The target is dihydrofolate reductase from an unclassified Caudoviricetes virus.

Target sequence: MIKMVVCSDKYGGIGLNNKLPWHCPEDLEYFKEQTLYKTVVMGRKTFESLPFEHGLPLRENVVLTNLFKPNTYCNKTLYTNAQGLLQYTETKRDIWIIGGKSIYDQLLPFVEEIHHTVISGEYECDTFMDVTQWTESSDWELKETKVLSDKAKVYIWRK

Starting minibinder sequence: NDEDEEQEIQILKAEFFGLLKGQIFDKMKKIDPLGKKFSDEQIKEVEKILEEIFKKLFSEFSKKKNLTPEQKKRIKEEYEDFKEILFKDMKQ

Here is the predicted structure of the unmutated complex.
């Protein structure tokens, strides 16, 4: 199953200068709980923005890019394109798409479950998701809402 | 040629370490499902399990793919790097 995890403000803002504009430990813990020991898929800019030398700890890190031949193992990380990712995922139970925007947009047609955290407050963002693609679509059903804190709620959407 | 040989090695590594990560993460999830700080005893347990998984998987993969001595060497070298990173991550 291909799943997506995304955190936005109420306007769909997801980033500023390739970083999260907010600090929300509760969402970071939720993210860890969902992705730990699983495969995570991200773009190069997101991978390079991580504070970790070899990607997210205790996960299988996959970078989606066209700069390398599909299924290339480099710097302890798998680099592939969308077609190679889909073939690679045939044997995996859960694959988590973790961003950024271009990766979300490219892979959204294949996503079956979205964990969308909405952060309260006003934030400067330069990168936005059109969240109405699932929040206002008859193809998606809201299955669960989880309160993480007074500033953060997770909405779980399924096709 | 050298470029083709390097590409093949990278593809073999991608497949092998994908399988290795899947198997060791399944075991680690049973040992510490929340991924909190691993005790010294748990680290030793994971090290033993990882060596057992690697030996079996490497033997099967080497036969299935008919690995050359150079390809075997490259995978073994990457495995040592993989171990170092994994245990660093477990210690947080």
């Amino acid at each position: 199953m291909i799943k997506m995890v995304v955190c936005s403000d109420k306007y769909g803002g997801i980033g500023l200068n390739n970083k999260l504009p907010w600090h929300c430990p509760e969402d970071l813990e939720y993210f860890k709980e969902q992705t730990l020991y699983k495969t995570v898929v991200m773009g190069r800019k997101t991978f390079e923005s991580l504070p970790f030398e070899h990607g997210l700890p205790l996960r299988e890190n996959v970078v989606l890019t066209n700069l390398f031949k599909p299924n290339t193992y480099c710097n302890k990380t798998l680099y592939t394109n969308a077609q190679g990712l889909l073939q690679y995922t045939e044997t995996k139970r859960d694959i988590w798409i973790i961003g950024g925007k271009s990766i979300y947009d490219q892979l959204l047609p294949f996503v079956e479950e979205i964990h969308h955290t909405v952060i309260s407050g006003e934030y400067e963002c330069d990168t936005f998701m059109d969240v109405t693609q699932w929040t206002e679509s008859s193809d998606w059903e809201l299955k669960e809402t989880k309160v993480l804190s007074d500033k953060a709620k997770v909405y779980i959407w399924r096709k | 040629n050298d470029e083709d040989e390097e590409q093949e090695i990278q593809i073999l590594k991608a497949e092998f370490f994908g399988l290795l990560k899947g198997q060791i993460f399944d075991k680690m999830k049973k040992i510490d499902p929340l991924g909190k700080k691993f005790s010294d005893e748990q680290i030793k347990e994971v090290e033993k399990i990882l060596e057992e998984i690697f030996k079996k998987l490497f033997s099967e993969f080497s036969k299935k793919k008919n690995l050359t001595p150079e390809q075997k060497k490259r995978i073994k070298e990457e495995y040592e790097d993989f171990k170092e990173i994994l245990f660093k991550d477990m210690k947080q």

All structures and binding outcomes described here are computed predictions, not measurements.

## Variant 1: position 78

Here Glu78 to Leu, in the binder's third helix, sharply lowers predicted binding. Both side chains lie against target Tyr73, but nearby binder Asp81 loses its salt bridge to target Lys76. A greasy residue may be a poor fit for this partly polar patch. The starting design remains the template, the best design so far.

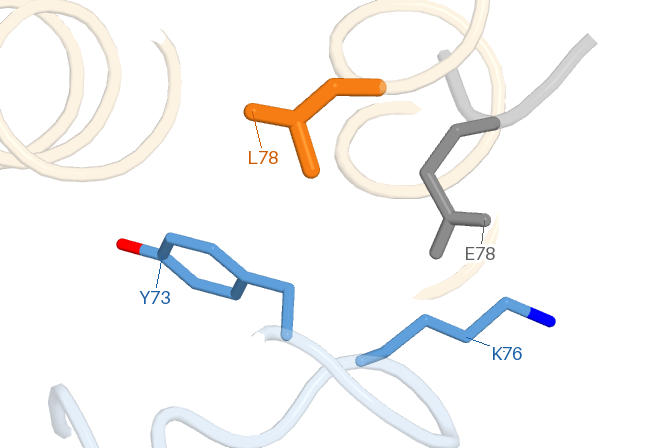
Glu78 to Leu beside target Tyr73 and Lys76, with the old side chain gray, the new one orange and target residues blue. Each close-up shows one of several predicted models, with close polar atoms joined by dashes; the description keeps to bonds found in a majority of the models.

## Variant 2: positions 25, 29 and 89

Together, Phe25 to Tyr, Lys29 to Arg and Asp89 to Glu push predicted binding upward. In the first helix, Tyr25 keeps the ring's place among target Tyr37, Leu58, Arg59 and Glu60, adding hydrogen bonds to the Arg59 backbone and Lys76. Arg29 hydrogen-bonds to the target's Tyr37 backbone.

In the third helix, the longer Glu89 reaches the target's Leu58 backbone and forms a salt bridge with Lys76, which binder Asp81 releases. No single mutation can take the credit, and all three enter the template.

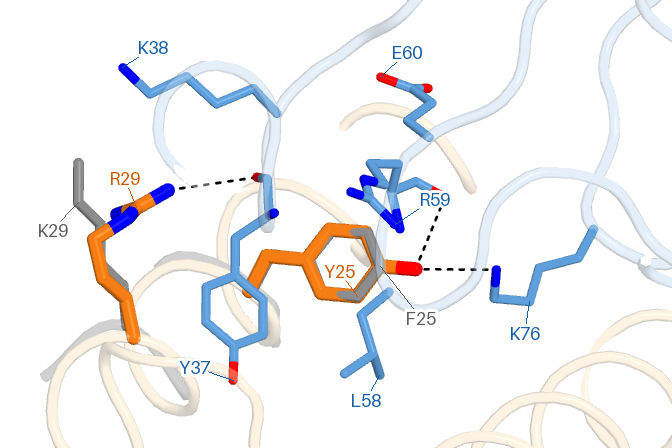
Phe25 to Tyr and Lys29 to Arg near target Tyr37, Lys38, Leu58, Arg59, Glu60 and Lys76.

## Variant 3: position 66

When Asn66 to Lys is introduced into the template, predicted binding declines steeply. Neither residue makes steady target contact from this loop, yet the pose shifts, and binder Glu3, Gln10 and Lys13 lose interactions with target Lys69, Thr72 and Tyr73. Local contacts do not explain the shift. Asn66 stays.

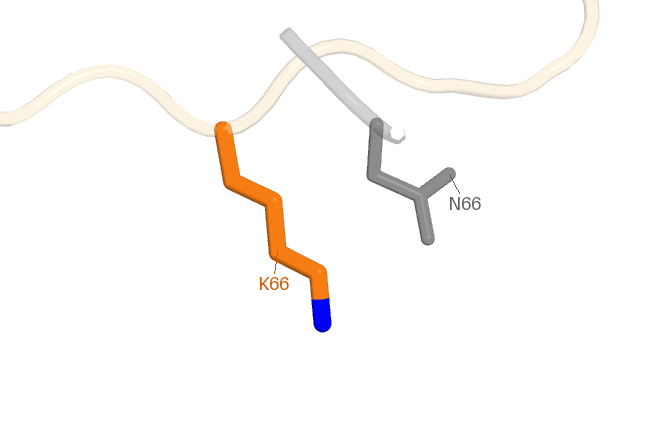
Asn66 to Lys, with the old binder laid onto the new pose and no target residue close enough to draw.

## Variant 4: position 25

With Tyr25 to His, the predicted grip on the target loosens greatly, and the binder has no reliable placement. Histidine's smaller, more polar ring probably cannot fill the space between target Tyr37 and Leu58 or reach tyrosine's hydrogen-bond partners. The template keeps Tyr25.

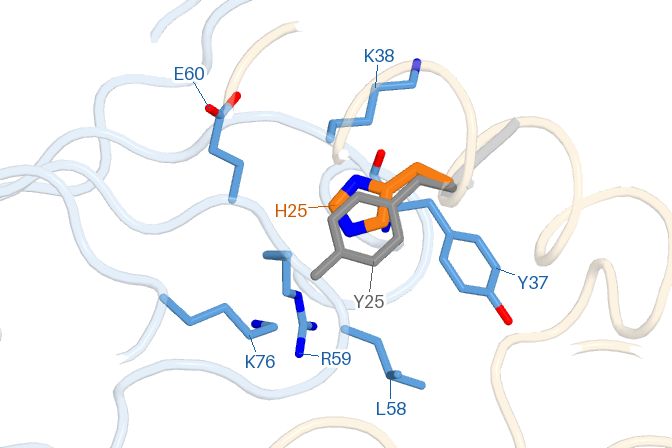
Tyr25 to His, laid onto the earlier pose near target Tyr37, Leu58, Arg59, Glu60 and Lys76.

## Variant 5: positions 25, 28 and 89

For the binder carrying Tyr25 to Leu, Met28 to Phe and Glu89 to Gln, predicted association is strongly disfavored relative to the template. No trustworthy pose emerges. The mutations remove the ring beside target Leu58, add bulk beside target Tyr37 and neutralize the partner of target Lys76. Their effects cannot be separated here, and none is kept.

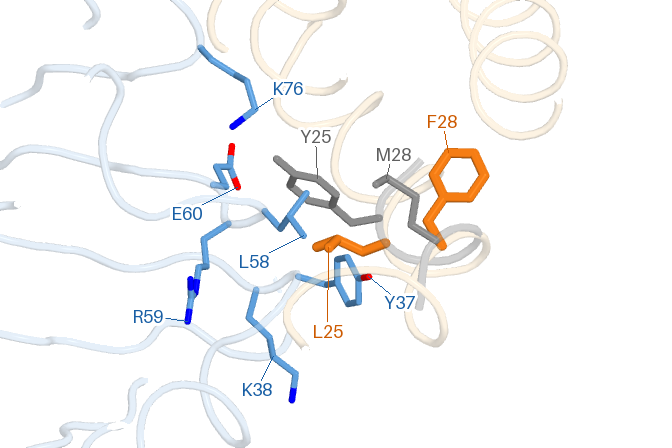
Tyr25 to Leu and Met28 to Phe, laid onto the earlier pose near target Tyr37, Leu58, Arg59 and Lys76.

## Variant 6: position 11

Here Ile11 to Asn raises predicted binding. Isoleucine in the first helix only rests against target Asn71, whereas asparagine hydrogen-bonds to it. Binder Gln7 also moves its hydrogen bond from the target's Pro70 backbone to that of Asn71, and binder Leu86 meets target Lys76. Matching one amide with another likely suits this polar spot. Asn11 joins the template.

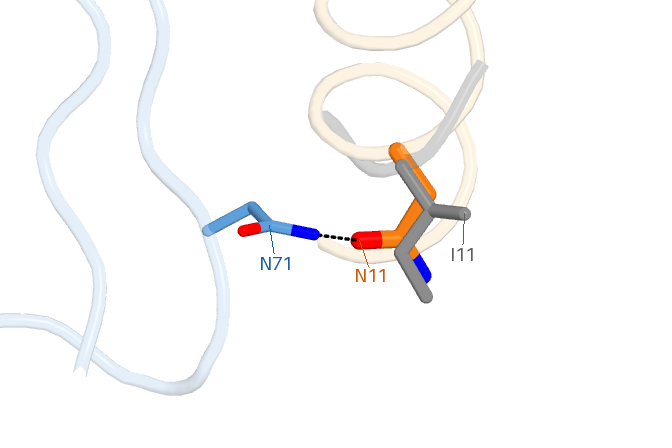
Ile11 to Asn beside target Asn71.

## Variant 7: position 29

Arg29 to Lys leaves predicted binding basically where it was. Lysine still touches target Tyr37, but gives up the hydrogen bond to its backbone and sits near the like charge of target Lys38. That bond apparently adds little, suggesting that variant 2 owes more to its other mutations. The template retains Arg29.

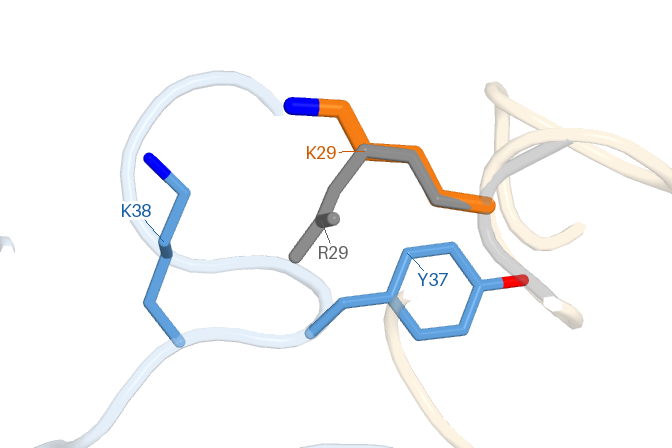
Arg29 to Lys near target Tyr37 and Lys38.

## Variant 8: positions 11, 38 and 78

When Asn11 to Ser, Phe38 to Tyr and Glu78 to Asp are introduced, predicted binding falls markedly. None of the new side chains holds steady contact. Position 11 loses target Asn71, and loop position 38 loses its faint touch on target Tyr37 and Leu58. Position 78 loses target Tyr73, Cys74 and a hydrogen bond to the Asn75 backbone.

Serine and aspartate may simply be too short, though the blame cannot be divided. The template is unchanged.

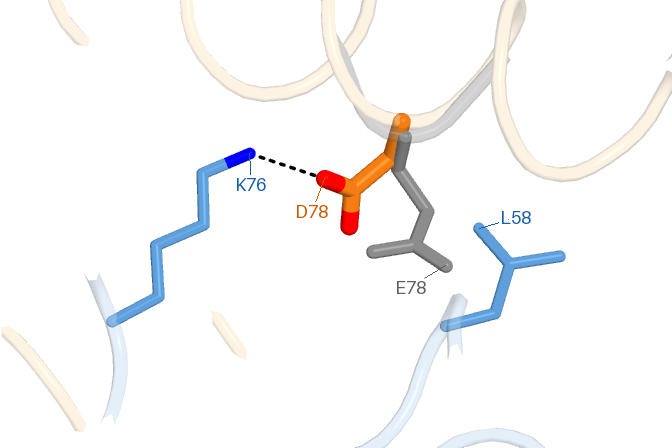
Glu78 to Asp with target Leu58 and Lys76, the old binder laid onto the new pose.

## Variant 9: position 89

The predicted grip of the Glu89 to Gln variant loosens. Glutamine preserves the contacts with target Pro57 and Leu58, including the backbone hydrogen bond, but cannot form the salt bridge to target Lys76. Farther away, binder Asn11 loses its bond to target Asn71. Because the two side chains are nearly the same shape, the negative charge is probably what matters. Glu89 stays.

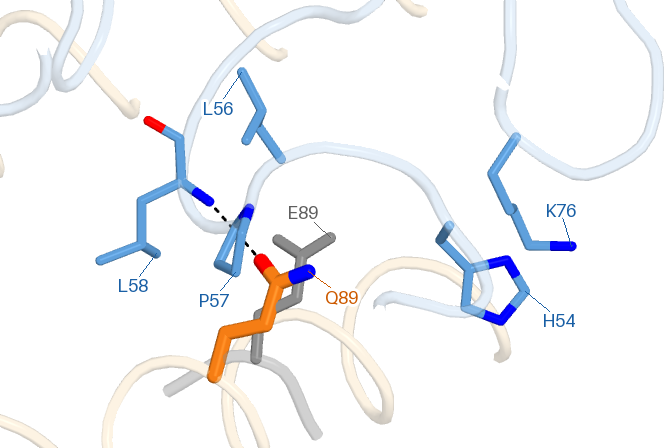
Glu89 to Gln near target His54, Pro57, Leu58 and Lys76.

## Variant 10: position 17

For the binder carrying Phe17 to Tyr, predicted association is less favorable than for the template. Either ring leans on target Tyr73 from the first helix, and the added hydroxyl finds no target partner. Meanwhile, binder Lys13 and Lys21 lose their hydrogen bonds to Tyr73, so the hydroxyl may disturb its neighbors. Phe17 is retained.

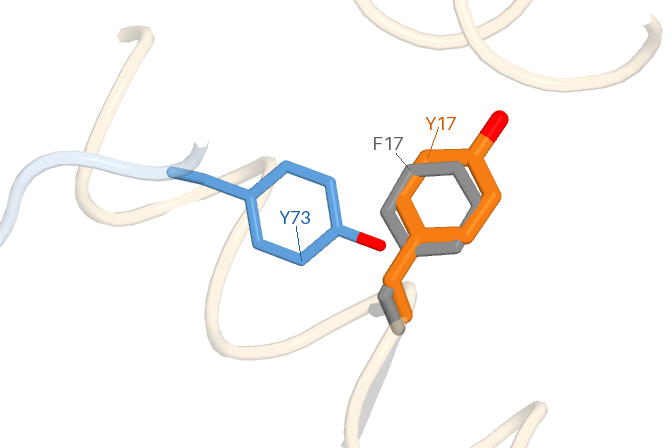
Phe17 to Tyr against target Tyr73.

## Variant 11: position 78

Here Glu78 to Lys lowers predicted binding substantially. Lysine still touches target Tyr73 but loses Cys74 and the bond to the Asn75 backbone. Binder Tyr25 also loses its hydrogen bond to target Lys76. A positive charge near that lysine plausibly unsettles the patch, and the template keeps Glu78.

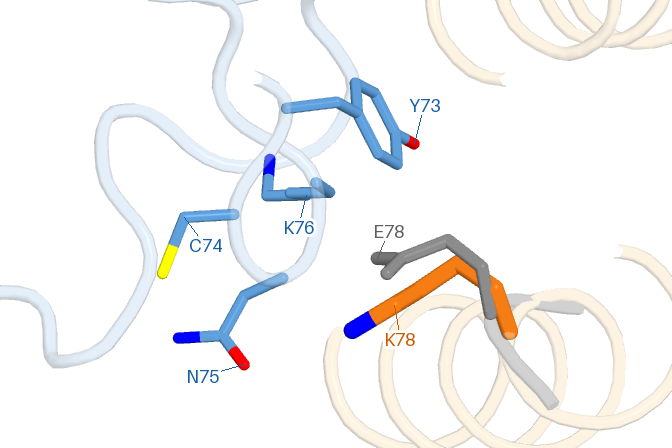
Glu78 to Lys near target Tyr73, Cys74, Asn75 and Lys76.

## Variant 12: position 25

Tyr25 to Asn pushes predicted binding far downward, leaving the binder's position uncertain. Asparagine can form hydrogen bonds, but it lacks the reach and broad face that tyrosine offers target Tyr37, Leu58, Arg59 and Glu60. Read alongside histidine, this suggests that the site needs a large aromatic ring. Tyr25 remains.

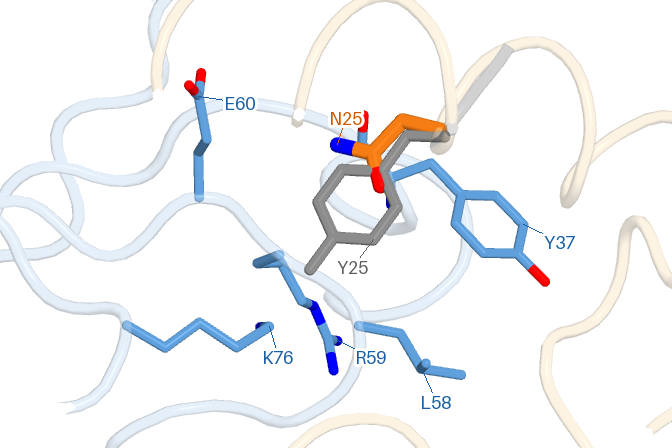
Tyr25 to Asn, laid onto the earlier pose near target Tyr37, Leu58, Arg59, Glu60 and Lys76.

## Variant 13: position 28

When Met28 to Phe is introduced on its own, predicted binding drops sharply. From the first helix, phenylalanine keeps methionine's contact with target Tyr37 and adds Leu58, while binder Asp32 gains a hydrogen bond to Tyr37. These gains do not explain the decline, although a rigid ring might fit less comfortably than flexible methionine. The mutation is discarded.

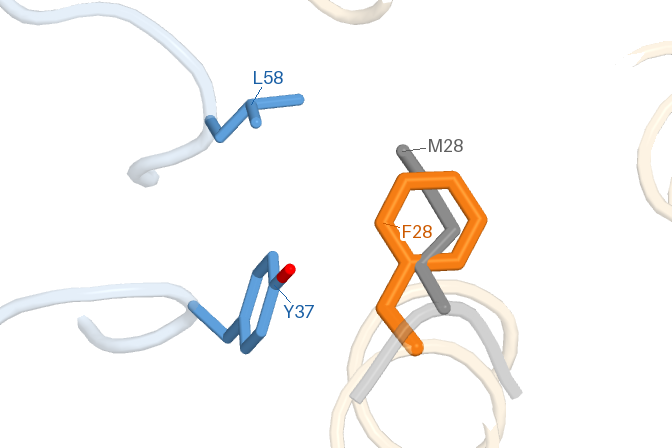
Met28 to Phe beside target Tyr37 and Leu58.

## Variant 14: position 21

The predicted grip of the Lys21 to Gln variant tightens. This first-helix position gives up a salt bridge to target Glu60, yet still lies against it and still hydrogen-bonds to target Tyr73. Binder Gln7 also regains its bond to the target's Pro70 backbone. A neutral amide may be easier to accommodate near the positive target residues Arg59 and Lys76. Gln21 enters the template.

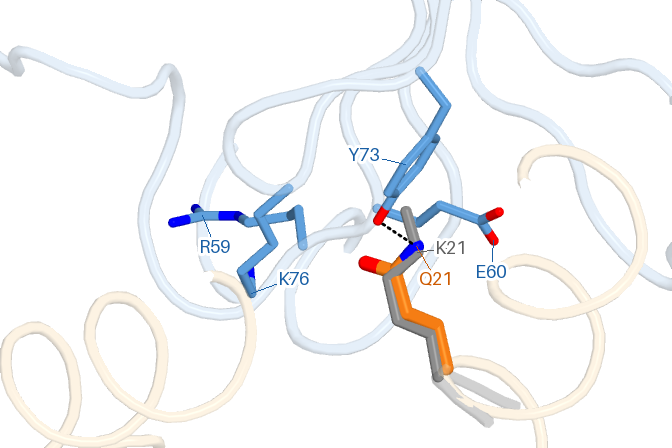
Lys21 to Gln among target Arg59, Glu60, Tyr73 and Lys76.

## Variant 15: position 78

For the binder carrying Glu78 to Gln, predicted association is on par with the template. Glutamine stays against target Tyr73 but loses the hydrogen bond to the Asn75 backbone, so neither that bond nor the negative charge seems essential. Given the results with leucine and lysine, the position appears to prefer a polar side chain without positive charge. Glu78 stays.

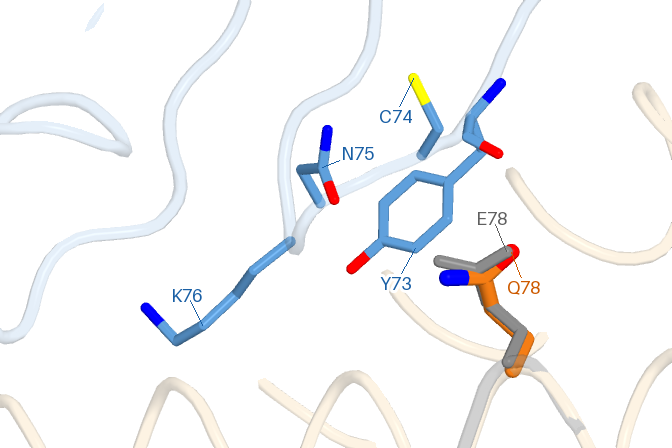
Glu78 to Gln near target Tyr73, Cys74, Asn75 and Lys76.

## What the target wants

The best design is variant 14, which carries Ile11 to Asn, Lys21 to Gln, Phe25 to Tyr, Lys29 to Arg and Asp89 to Glu. It is predicted to bind far better than the starting design, with a confidently modelled interface.

Final sequence: NDEDEEQEIQNLKAEFFGLLQGQIYDKMRKIDPLGKKFSDEQIKEVEKILEEIFKKLFSEFSKKKNLTPEQKKRIKEEYEDFKEILFKEMKQ

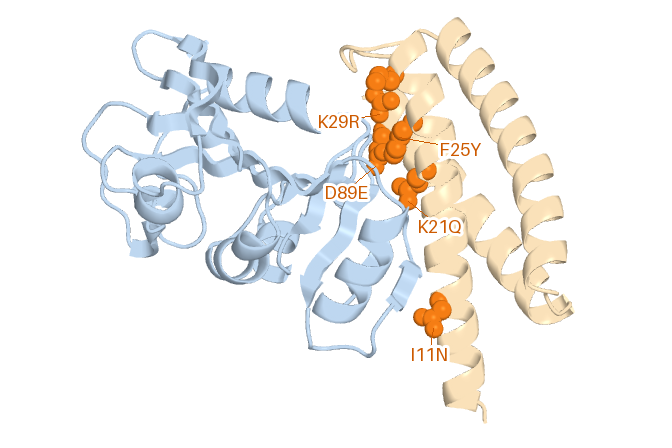
The final complex, with the target pale blue, the binder pale orange and side chains that differ from the start as orange spheres.

The predictions favor a large aromatic anchor at binder position 25, with tyrosine nestled among target Tyr37, Leu58, Arg59 and Glu60. They also favor a negative charge at binder position 89, where glutamate pairs with target Lys76. Amides suit binder positions 11 and 21, with asparagine facing target Asn71 and glutamine bonding to target Tyr73.

Around target Tyr73, the models prefer phenylalanine at binder position 17 and glutamate or glutamine at 78. Beside target Tyr37, they prefer methionine at binder position 28 and accept arginine or lysine at 29.

The predictions argue against small polar residues at binder position 25, a neutral amide at 89, an added hydroxyl at 17, phenylalanine at 28, and leucine or lysine at 78. They also disfavor lysine at 66, even though that position makes no steady contact with the target.